The target is a DUF86 domain-containing protein from Metallosphaera.

Target sequence: MEFREYYSILENASRLTMEDYMANENIRKQVRHAIGQMLRILFEVGRSLVDGDGDELMWNLMKKGYLQAPLVQEILDVITLYKSGSDEMIYVSLVRIMEDIEEAYLMLKGFASRKIS

Starting antibody Fv, numbered sequentially along each chain: VH: QVQLVQSGAEVKKPGASVKVSCKASGYPILFLVINWMRQAPGQGLEWMGWIYGLEDDITYADKFQGRVTFTLDTSISTAYMELSRLRSDDTAVYYCARLFNSEYGAFLTYWGQGTLVTVSS VL: DVVMTQSPLSLPVTLGQPASISCRSSQSLLSSDGDQLLHWYLQKPGQSPQLLIYLASLRYSGVPDRFSGSGSGTDFTLKISRVEAEDVGVYYCMQSIQEPLTFGQGTKLEIK

In silico complex, binder last:
Amino acid sequence: MEFREYYSILENASRLTMEDYMANENIRKQVRHAIGQMLRILFEVGRSLVDGDGDELMWNLMKKGYLQAPLVQEILDVITLYKSGSDEMIYVSLVRIMEDIEEAYLMLKGFASRKIS
Amino acid sequence: QVQLVQSGAEVKKPGASVKVSCKASGYPILFLVINWMRQAPGQGLEWMGWIYGLEDDITYADKFQGRVTFTLDTSISTAYMELSRLRSDDTAVYYCARLFNSEYGAFLTYWGQGTLVTVSS
Amino acid sequence: DVVMTQSPLSLPVTLGQPASISCRSSQSLLSSDGDQLLHWYLQKPGQSPQLLIYLASLRYSGVPDRFSGSGSGTDFTLKISRVEAEDVGVYYCMQSIQEPLTFGQGTKLEIK
């Protein structure tokens, strides 16, 4: 539910033109906050499977076979873009960001469900 | 997903320079660690160095120091490798490739299609 | 520089038979985090190299499970359990423990 709400923020922002996105500071702040929260939720599920945080967590998830290297590379790219990217760079990547985080999240949730049993 | 597309084949005379391009799509090239390799006909792979725009990190393999220059044009998402004072033994296929890089390790993941540079009189 | 030595350099194999390629490094490829920074690439005829195995033993996405990697420290092996026609090409090991990144000389796999 919470993840879906943040995903929707990115999805709606991706439908704006670059001009409208760059002109609206509130939307840009909402998007950055939503990305941060989606990553937090992803990392919370990941930590139920392996140790670590941020980049280390993603590396450990790859080593243990929970995520494949291409998707881990995409998530590390998202983390870099979130920390260091301009608003313009984030805008042009919005669809990739939301789809990559969602793919990883759903995969890890699936593993986390099985691990409880 | 990142794709790397390189410029077309080149024929050069000894003493000239060549500039090979590598256009990235799917992610800003500023954040990619772009490596350059070459492969002479019938020979193995040789690493030439890398460029990482975000950290201003440009590293040349010692063998090419002084003859090679790596640059970026982020506005068109393109990396360049320029090799000067060409010799016939610089005839090779030149590749760009993305490094999957973290503080825990690194390996090359996505490769351009290669650019043949032929140096002959 | 880390010197990477492959053996054999030429490997003719009958279709359906196993193949094994050795890679040795002049120094340990074990990182401080416990990872073996040794990777395997296949260059099919007329193509650019493609990643097969990373961190000595992990198969890259889309690589068939007939490919396996093993080894530690300075001694590494790539195995193909049953060679298929599409496996023809040159196999390279590469180390990423330090600069410069270095490759083995290559092992050319051919069907007899």
């Amino acid at each position: 539910m919470e993840f879906r709400e943040y995903y929707s923020i990115l999805e709606n922002a991706s439908r704006l033109t670059m001009e409208d996105y760059m002109a609206n500071e509130n939307i840009r702040k909402q998007v950055r906050h939503a990305i941060g929260q989606m990553l937090r939720i992803l990392f919370e599920v990941g930590r139920s499977l392996v140790d670590g945080d941020g980049d280390e967590l993603m590396w450990n998830l790859m080593k243990k076979g929970y995520l494949q290297a291409p998707l881990v590379q995409e998530i590390l790219d998202v983390i870099t873009l979130y920390k260091s990217g301009s608003d313009e760079m984030i805008y042009v990547s919005l669809v990739r960001i939301m789809e990559d985080i969602e793919e990883a999240y759903l995969m890890l949730k699936g593993f986390a469900s099985r691990k409880i049993s | 997903q990142v794709q790397l597309v390189q410029s077309g084949a080149e024929v050069k005379k000894p003493g000239a320079s060549v500039k090979v391009s590598c256009k990235a799509s799917g992610y800003p090239i500023l954040f990619l660690v772009i490596n350059w390799m070459r492969q002479a006909p019938g020979q193995g792979l040789e690493w030439m160095g890398w460029i990482y725009g975000l950290e201003d990190d440009i590293t040349y393999a010692d063998k090419f120091q002084g003859r090679v220059t790596f640059t970026l044009d982020t506005s068109i998402s393109t990396a360049y490798m320029e090799l000067s004072r060409l010799r016939s033994d610089d005839t090779a296929v030149y590749y760009c490739a993305r490094l999957f890089n973290s503080e825990y390790g690194a390996f090359l993941t996505y490769w351009g299609q290669g650019t043949l540079v032929t140096v002959s009189s | 520089d880390v010197v990477m030595t492959q053996s054999p350099l030429s490997l003719p194999v009958t279709l359906g038979q196993p193949a094994s390629i050795s890679c040795r490094s002049s120094q340990s490829l074990l990182s401080s985090d416990g990872d073996q920074l040794l990777h395997w690439y296949l260059q099919k005829p007329g193509q650019s190299p493609q990643l097969l195995i990373y961190l000595a033993s992990l198969r890259y996405s889309g690589v068939p499970d007939r490919f396996s990697g093993s080894g530690s420290g300075t001694d590494f092996t790539l195995k193909i359990s049953r060679v298929e026609a599409e496996d023809v090409g040159v196999y390279y090991c590469m180390q990423s423990i330090q600069e410069p990144l270095t490759f083995g000389q290559g092992t050319k796999l051919e069907i007899k």

Every structure and change in binding described here is a prediction, not a measurement.

## Trial 1: Heavy 30, 98 and 102

What do heavy L30N, R98Y and S102L do to the starting design?

Result: The variant is predicted to bind far worse, so the start remains the working design. Heavy R98 originally forms a salt bridge with target D77 and a hydrogen bond with target Q73. Tyrosine cannot supply that positive charge, which may explain the drop, but the variant has no reliable modelled position to check this against.

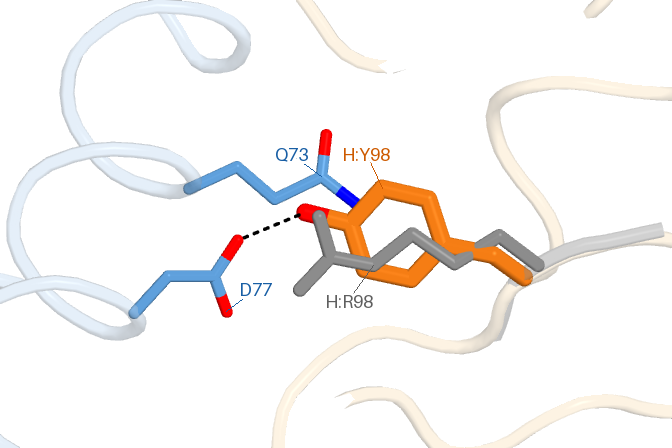
Heavy R98Y near target Q73 and D77, with the old side chain in gray, the new one in orange and target residues in blue. Only one of the repeated predictions is pictured each time, with dashes for its possible hydrogen bonds; the text counts only contacts that most of the models share.

## Trial 2: Heavy 28 and 104

How does the design respond to heavy P28M and Y104G?

Result: Computed binding goes down, and neither swap is kept. The methionine rests against target M89, but glycine gives up the tyrosine's packing on target E56 and W59. Heavy R98 and T109 also lose their hydrogen bonds to target Q73. Together, these losses seem to outweigh the gain.

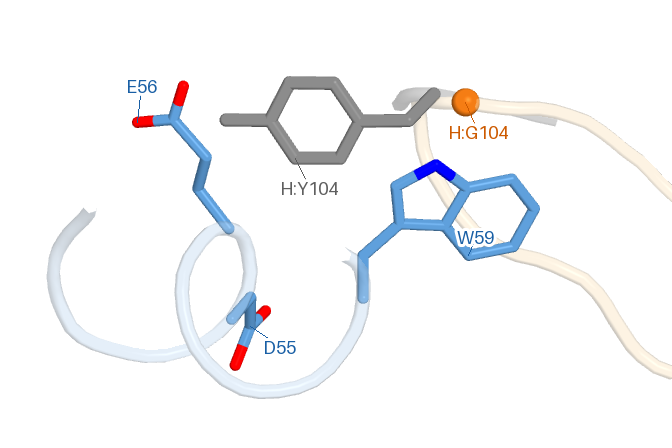
Heavy Y104G beside target D55, E56 and W59.

## Trial 3: Heavy 100 and 105

What happens with heavy F100T and G105M?

Result: Predicted binding falls sharply, so the working design stands. Heavy F100 lies across target W59, M62, V72, Q73 and L76, a largely hydrophobic patch suited to an aromatic ring. Threonine only grazes target Q73. The new methionine reaches target W59, M62 and K63, but apparently cannot replace the ring.

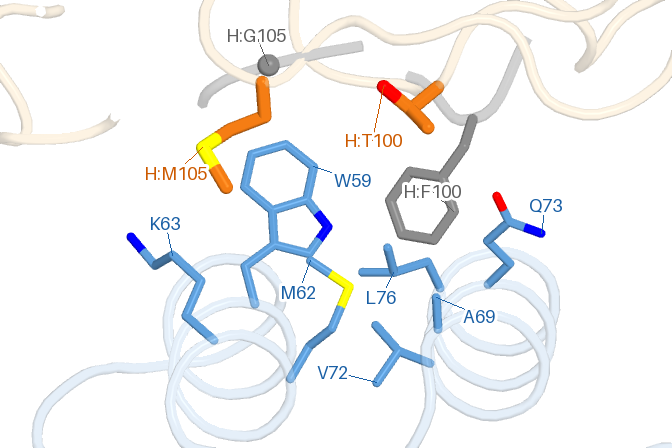
Heavy F100T and G105M among target W59, M62, K63, V72, Q73 and L76.

## Trial 4: Heavy 27 and 104, light 33

Do heavy Y27R and Y104N, with light D33Y, change the picture?

Result: Computed binding is about the same, and the swaps are set aside. Heavy R27 forms salt bridges with target E74 and D100 but sits near the positive target R96, so attraction and repulsion may offset each other. Heavy N104 still meets target W59, while light Y33 finds no lasting contact.

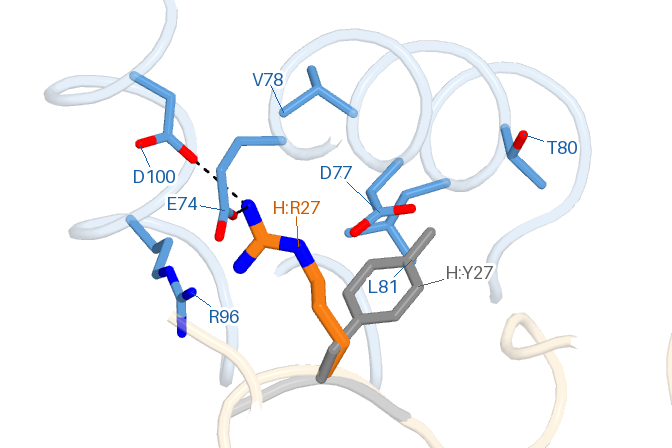
Heavy Y27R near target E74, D77, R96 and D100.

## Trial 5: Heavy 102 and 106, light 59

What comes of heavy S102T and A106S plus light R59Y?

Result: This variant is predicted to bind better and becomes the working design. The swapped residues' own contacts hardly explain why: heavy T102 packs on target W59 as serine did, heavy S106 just brushes it, and light Y59 stays at the fringe of target Q68. The benefit may be indirect, since heavy F107 gains packing on target M62 and A69, and light D35 on target W59.

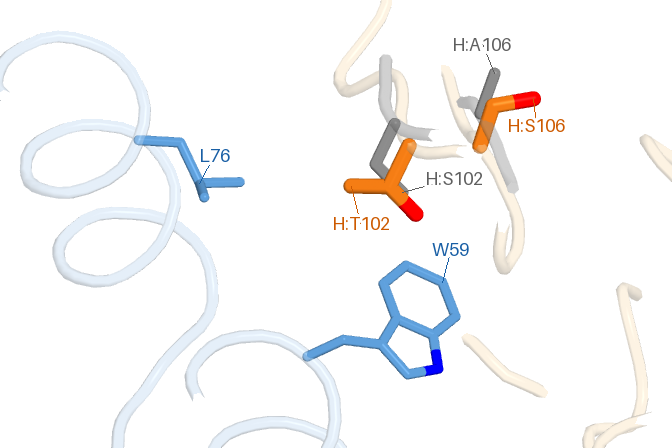
Heavy S102T and A106S with target W59 and L76.

## Trial 6: Heavy 110, light 60

How do heavy Y110A and light Y60R fare?

Result: The pair is predicted to bind worse and is dropped. Light Y60 rests on target A69 and P70, small nonpolar residues that suit a flat ring. Arginine only skims target Q68, and light S61 loses its contact with target P70. Heavy Y110 has little contact to give up, making the light swap the likelier cause.

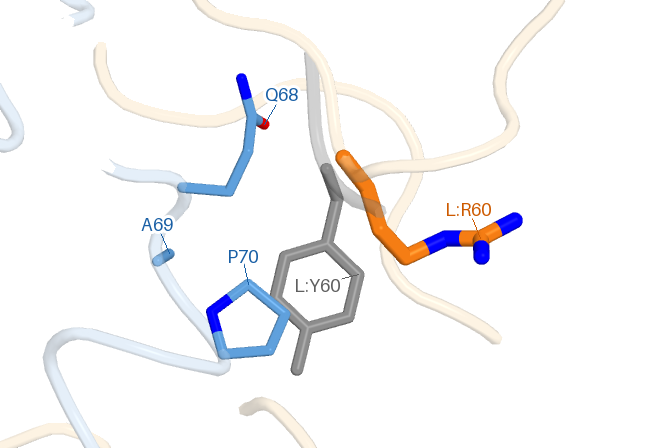
Light Y60R beside target Q68, A69 and P70.

## Trial 7: Heavy 31 and 100, light 35

What is the effect of heavy F31Q and F100T with light D35W?

Result: Computed binding goes down steeply, and nothing carries forward. The swaps remove the heavy F31 ring from around target L81, the heavy F100 ring from the target W59 patch, and the light D35 charge that pairs with target K63. Any of these could matter, and the variant cannot be placed reliably enough to read its contacts.

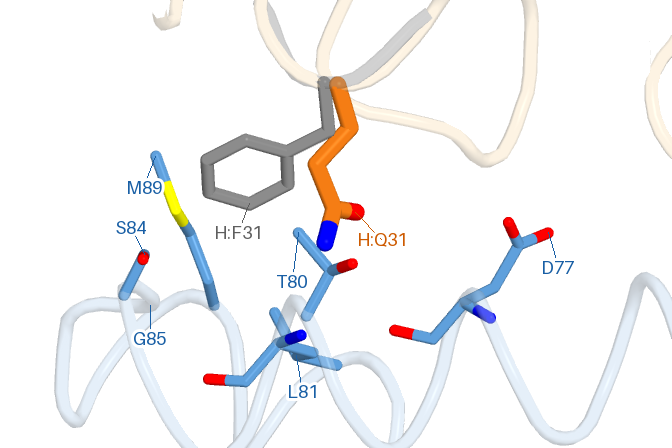
Heavy F31Q, laid onto the earlier design's pose, near target T80, L81, S84 and M89.

## Trial 8: Heavy 26, 99 and 104

Where do heavy G26W, L99S and Y104V take the design?

Result: Computed binding goes up, and all three join the working design. Heavy W26 packs against target E74 and R96, heavy S99 makes a backbone hydrogen bond to target Q73, and heavy V104 keeps contact with target W59. Meanwhile, heavy Y27 trades a hydrogen bond to the target D77 backbone for packing on target E74, V78 and S93. No single swap can take the credit.

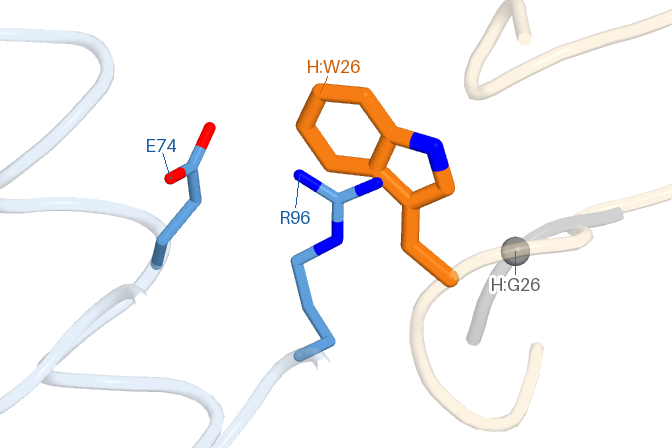
Heavy G26W with target E74 and R96.

## Trial 9: Heavy 26 and 31

What if heavy W26G is paired with heavy F31I?

Result: The pair is predicted to bind better, and both swaps are kept. Heavy I31 sits on target D77, T80 and L81, giving up phenylalanine's reach to target S84, G85 and M89. Heavy L30 and L54 now pack on target M89 and S84 respectively, so the smaller side chain may let its neighbours settle closer. The tryptophan at heavy 26 appears dispensable here.

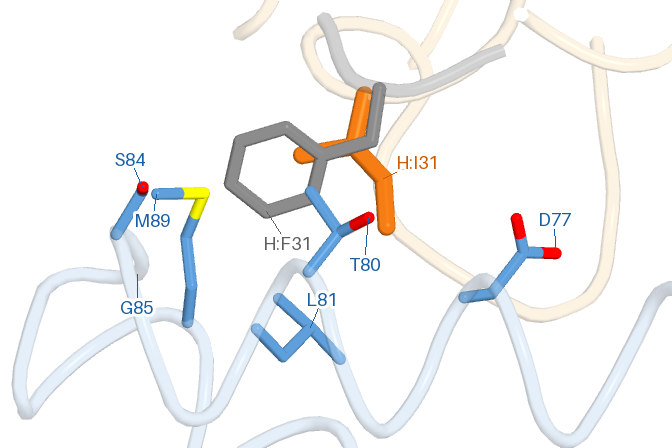
Heavy F31I among target D77, T80, L81, S84, G85 and M89.

## Trial 10: Heavy 104, light 99

Do heavy V104Y and light E99L make a difference?

Result: Predicted binding holds roughly level, and the working design stays. Tyrosine regains packing on target E56 alongside W59, while light 99 has no stable target contact either way. Valine's contact with target W59 seems to be enough.

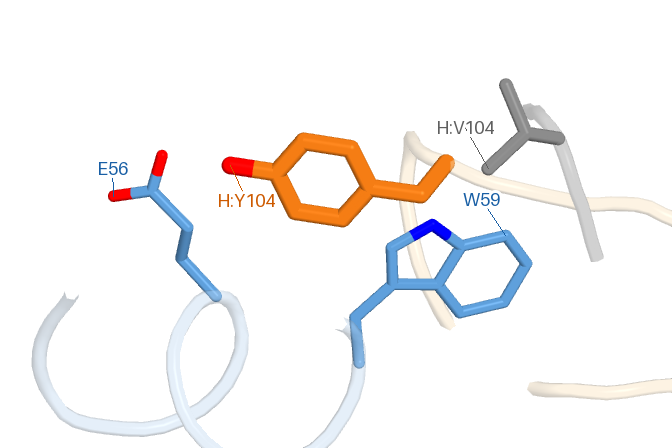
Heavy V104Y next to target E56 and W59.

## Trial 11: Heavy 26, 27 and 32

What follows from heavy G26D, Y27K and L32Y?

Result: The variant is predicted to bind much worse and is discarded. By now heavy Y27 nestles among target E74, D77, V78, L81, S93, R96 and I97, hydrogen bonding to target D100 and the backbone of R96 and I97. Lysine forms salt bridges with target E74, D77 and D100 but loses most of that packing. Heavy D26 also puts a negative charge near target E74, which may add to the cost.

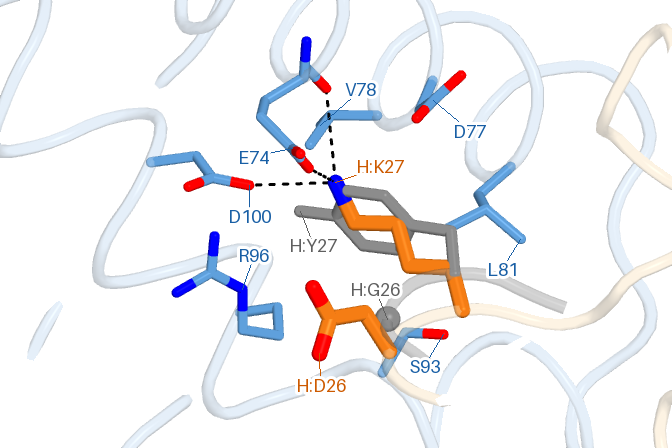
Heavy Y27K and G26D near target E74, D77, R96 and D100.

## Trial 12: Heavy 27 and 98

How does heavy Y27K do alongside heavy R98K?

Result: Computed binding drops a long way, and neither swap stays. Heavy K98 preserves the salt bridge to target D77 and hydrogen bonds to target Q73, so suspicion falls on heavy K27. It pairs with target E74 and D77, but those charges seem a poor exchange for tyrosine's broad fit.

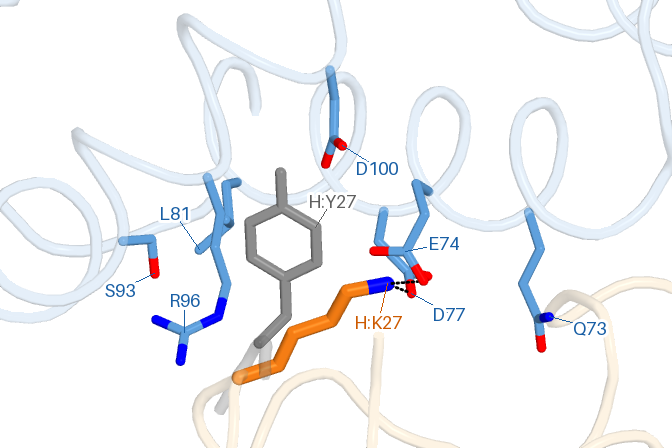
Heavy Y27K among target E74, D77, L81, S93, R96 and D100.

## Trial 13: Heavy 102, 105 and 109

What do heavy T102M, G105I and T109N bring?

Result: Computed binding is essentially unchanged, so the working design is retained. Heavy N109 keeps the hydrogen bond to target Q73, suggesting that another small polar residue can do threonine's job. Heavy M102 only grazes target T80, and heavy I105 makes no consistent contact.

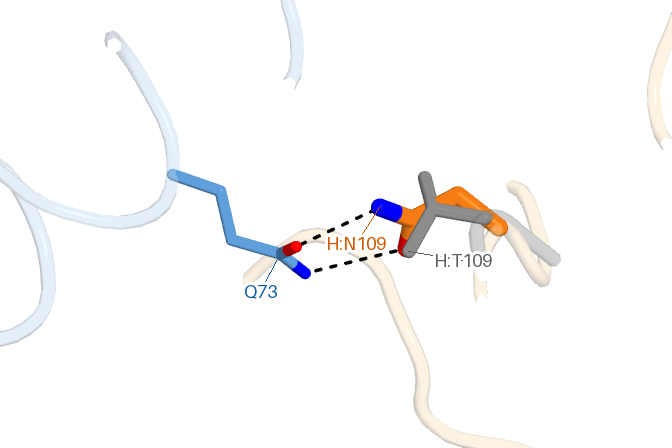
Heavy T109N beside target Q73.

## Trial 14: Heavy 105, light 35

What happens when heavy G105I comes with light D35Y?

Result: This pair is predicted to bind far worse and is left behind. Light Y35 packs against target K63 and hydrogen bonds to it, but the aspartate's salt bridge is gone. Since heavy G105I is tolerated in trial 13, albeit with different partners, the lost charge pair is the more plausible cause.

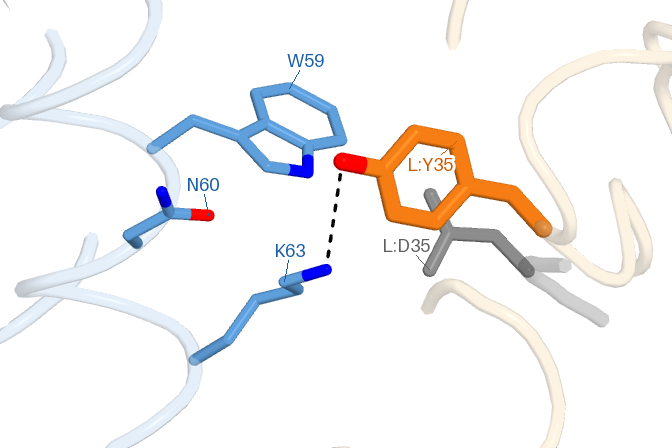
Light D35Y with target W59, N60 and K63.

## Trial 15: Heavy 98, 102 and 107

How does the design take heavy R98T, T102F and F107W?

Result: Computed binding goes down heavily, and the swaps are rejected. Threonine cannot keep heavy R98's salt bridge to target D77, and the larger side chains at heavy 102 and 107 might crowd target W59. Both ideas are tentative, because no dependable arrangement of the complex emerges.

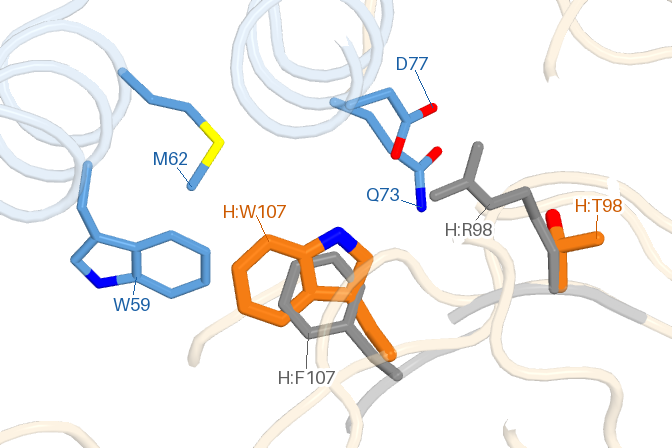
Heavy F107W and R98T, laid onto the earlier design's pose, with target W59, M62, Q73 and D77.

## Trial 16: Heavy 26 and 27, light 54

What about heavy G26R and Y27N with light Y54R?

Result: Predicted binding is much weaker, leaving the working design in place. Heavy N27 hydrogen bonds to target D77 and R96 but lacks tyrosine's packing, probably the main loss. Heavy R26 gains a salt bridge to target E74 while approaching the like charge of target R96. Light R54 packs on target M62 and A69, as tyrosine did.

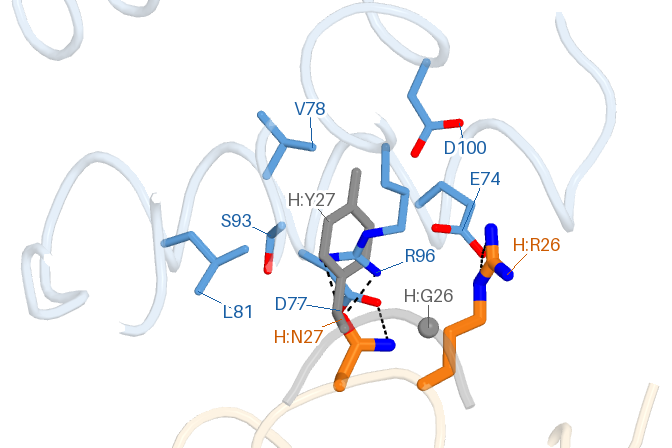
Heavy Y27N and G26R near target E74, D77, V78, L81 and R96.

## What this target wants

The best design overall comes from trial 9. It carries heavy F31I, L99S, S102T, Y104V and A106S plus light R59Y, and is predicted to bind far better than the start, with a confidently modelled interface.

Final sequence: VH: QVQLVQSGAEVKKPGASVKVSCKASGYPILILVINWMRQAPGQGLEWMGWIYGLEDDITYADKFQGRVTFTLDTSISTAYMELSRLRSDDTAVYYCARSFNTEVGSFLTYWGQGTLVTVSS VL: DVVMTQSPLSLPVTLGQPASISCRSSQSLLSSDGDQLLHWYLQKPGQSPQLLIYLASLYYSGVPDRFSGSGSGTDFTLKISRVEAEDVGVYYCMQSIQEPLTFGQGTKLEIK

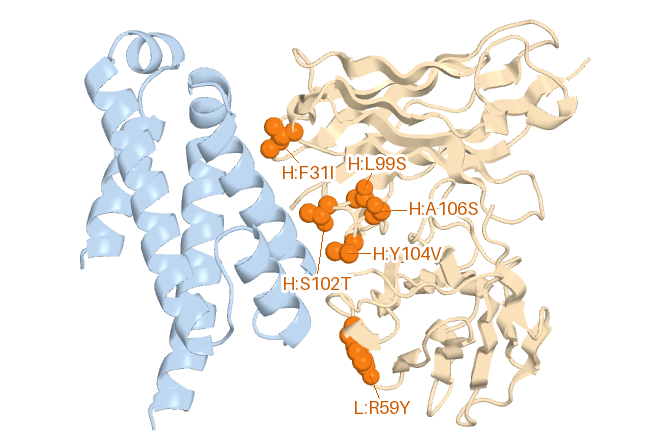
The final complex, with the target in pale blue, the binder in pale orange and side chains that differ from the start as orange spheres.

The predictions favor aromatic rings at three places: tyrosine at heavy 27 against target V78, L81, R96 and I97, phenylalanine at heavy 100 on target W59, V72 and L76, and tyrosine at light 60 over target A69 and P70. They also favor a positive residue at heavy 98 facing target D77, and a negative one at light 35 facing target K63.

Around these anchors, modest side chains appear sufficient: isoleucine at heavy 31, valine at heavy 104, and a small hydrogen-bonding residue at heavy 109 for target Q73.

Computed binding suffers in variants that replace the anchoring rings with small polar residues, remove either charge pair, or put lysine at heavy 27, glycine at heavy 104 or arginine at light 60. New salt bridges are no sure gain, as even the variant with arginine at heavy 27 only matches the starting design. Because the swaps come in groups, each of these preferences is an inference, firmest where several trials agree.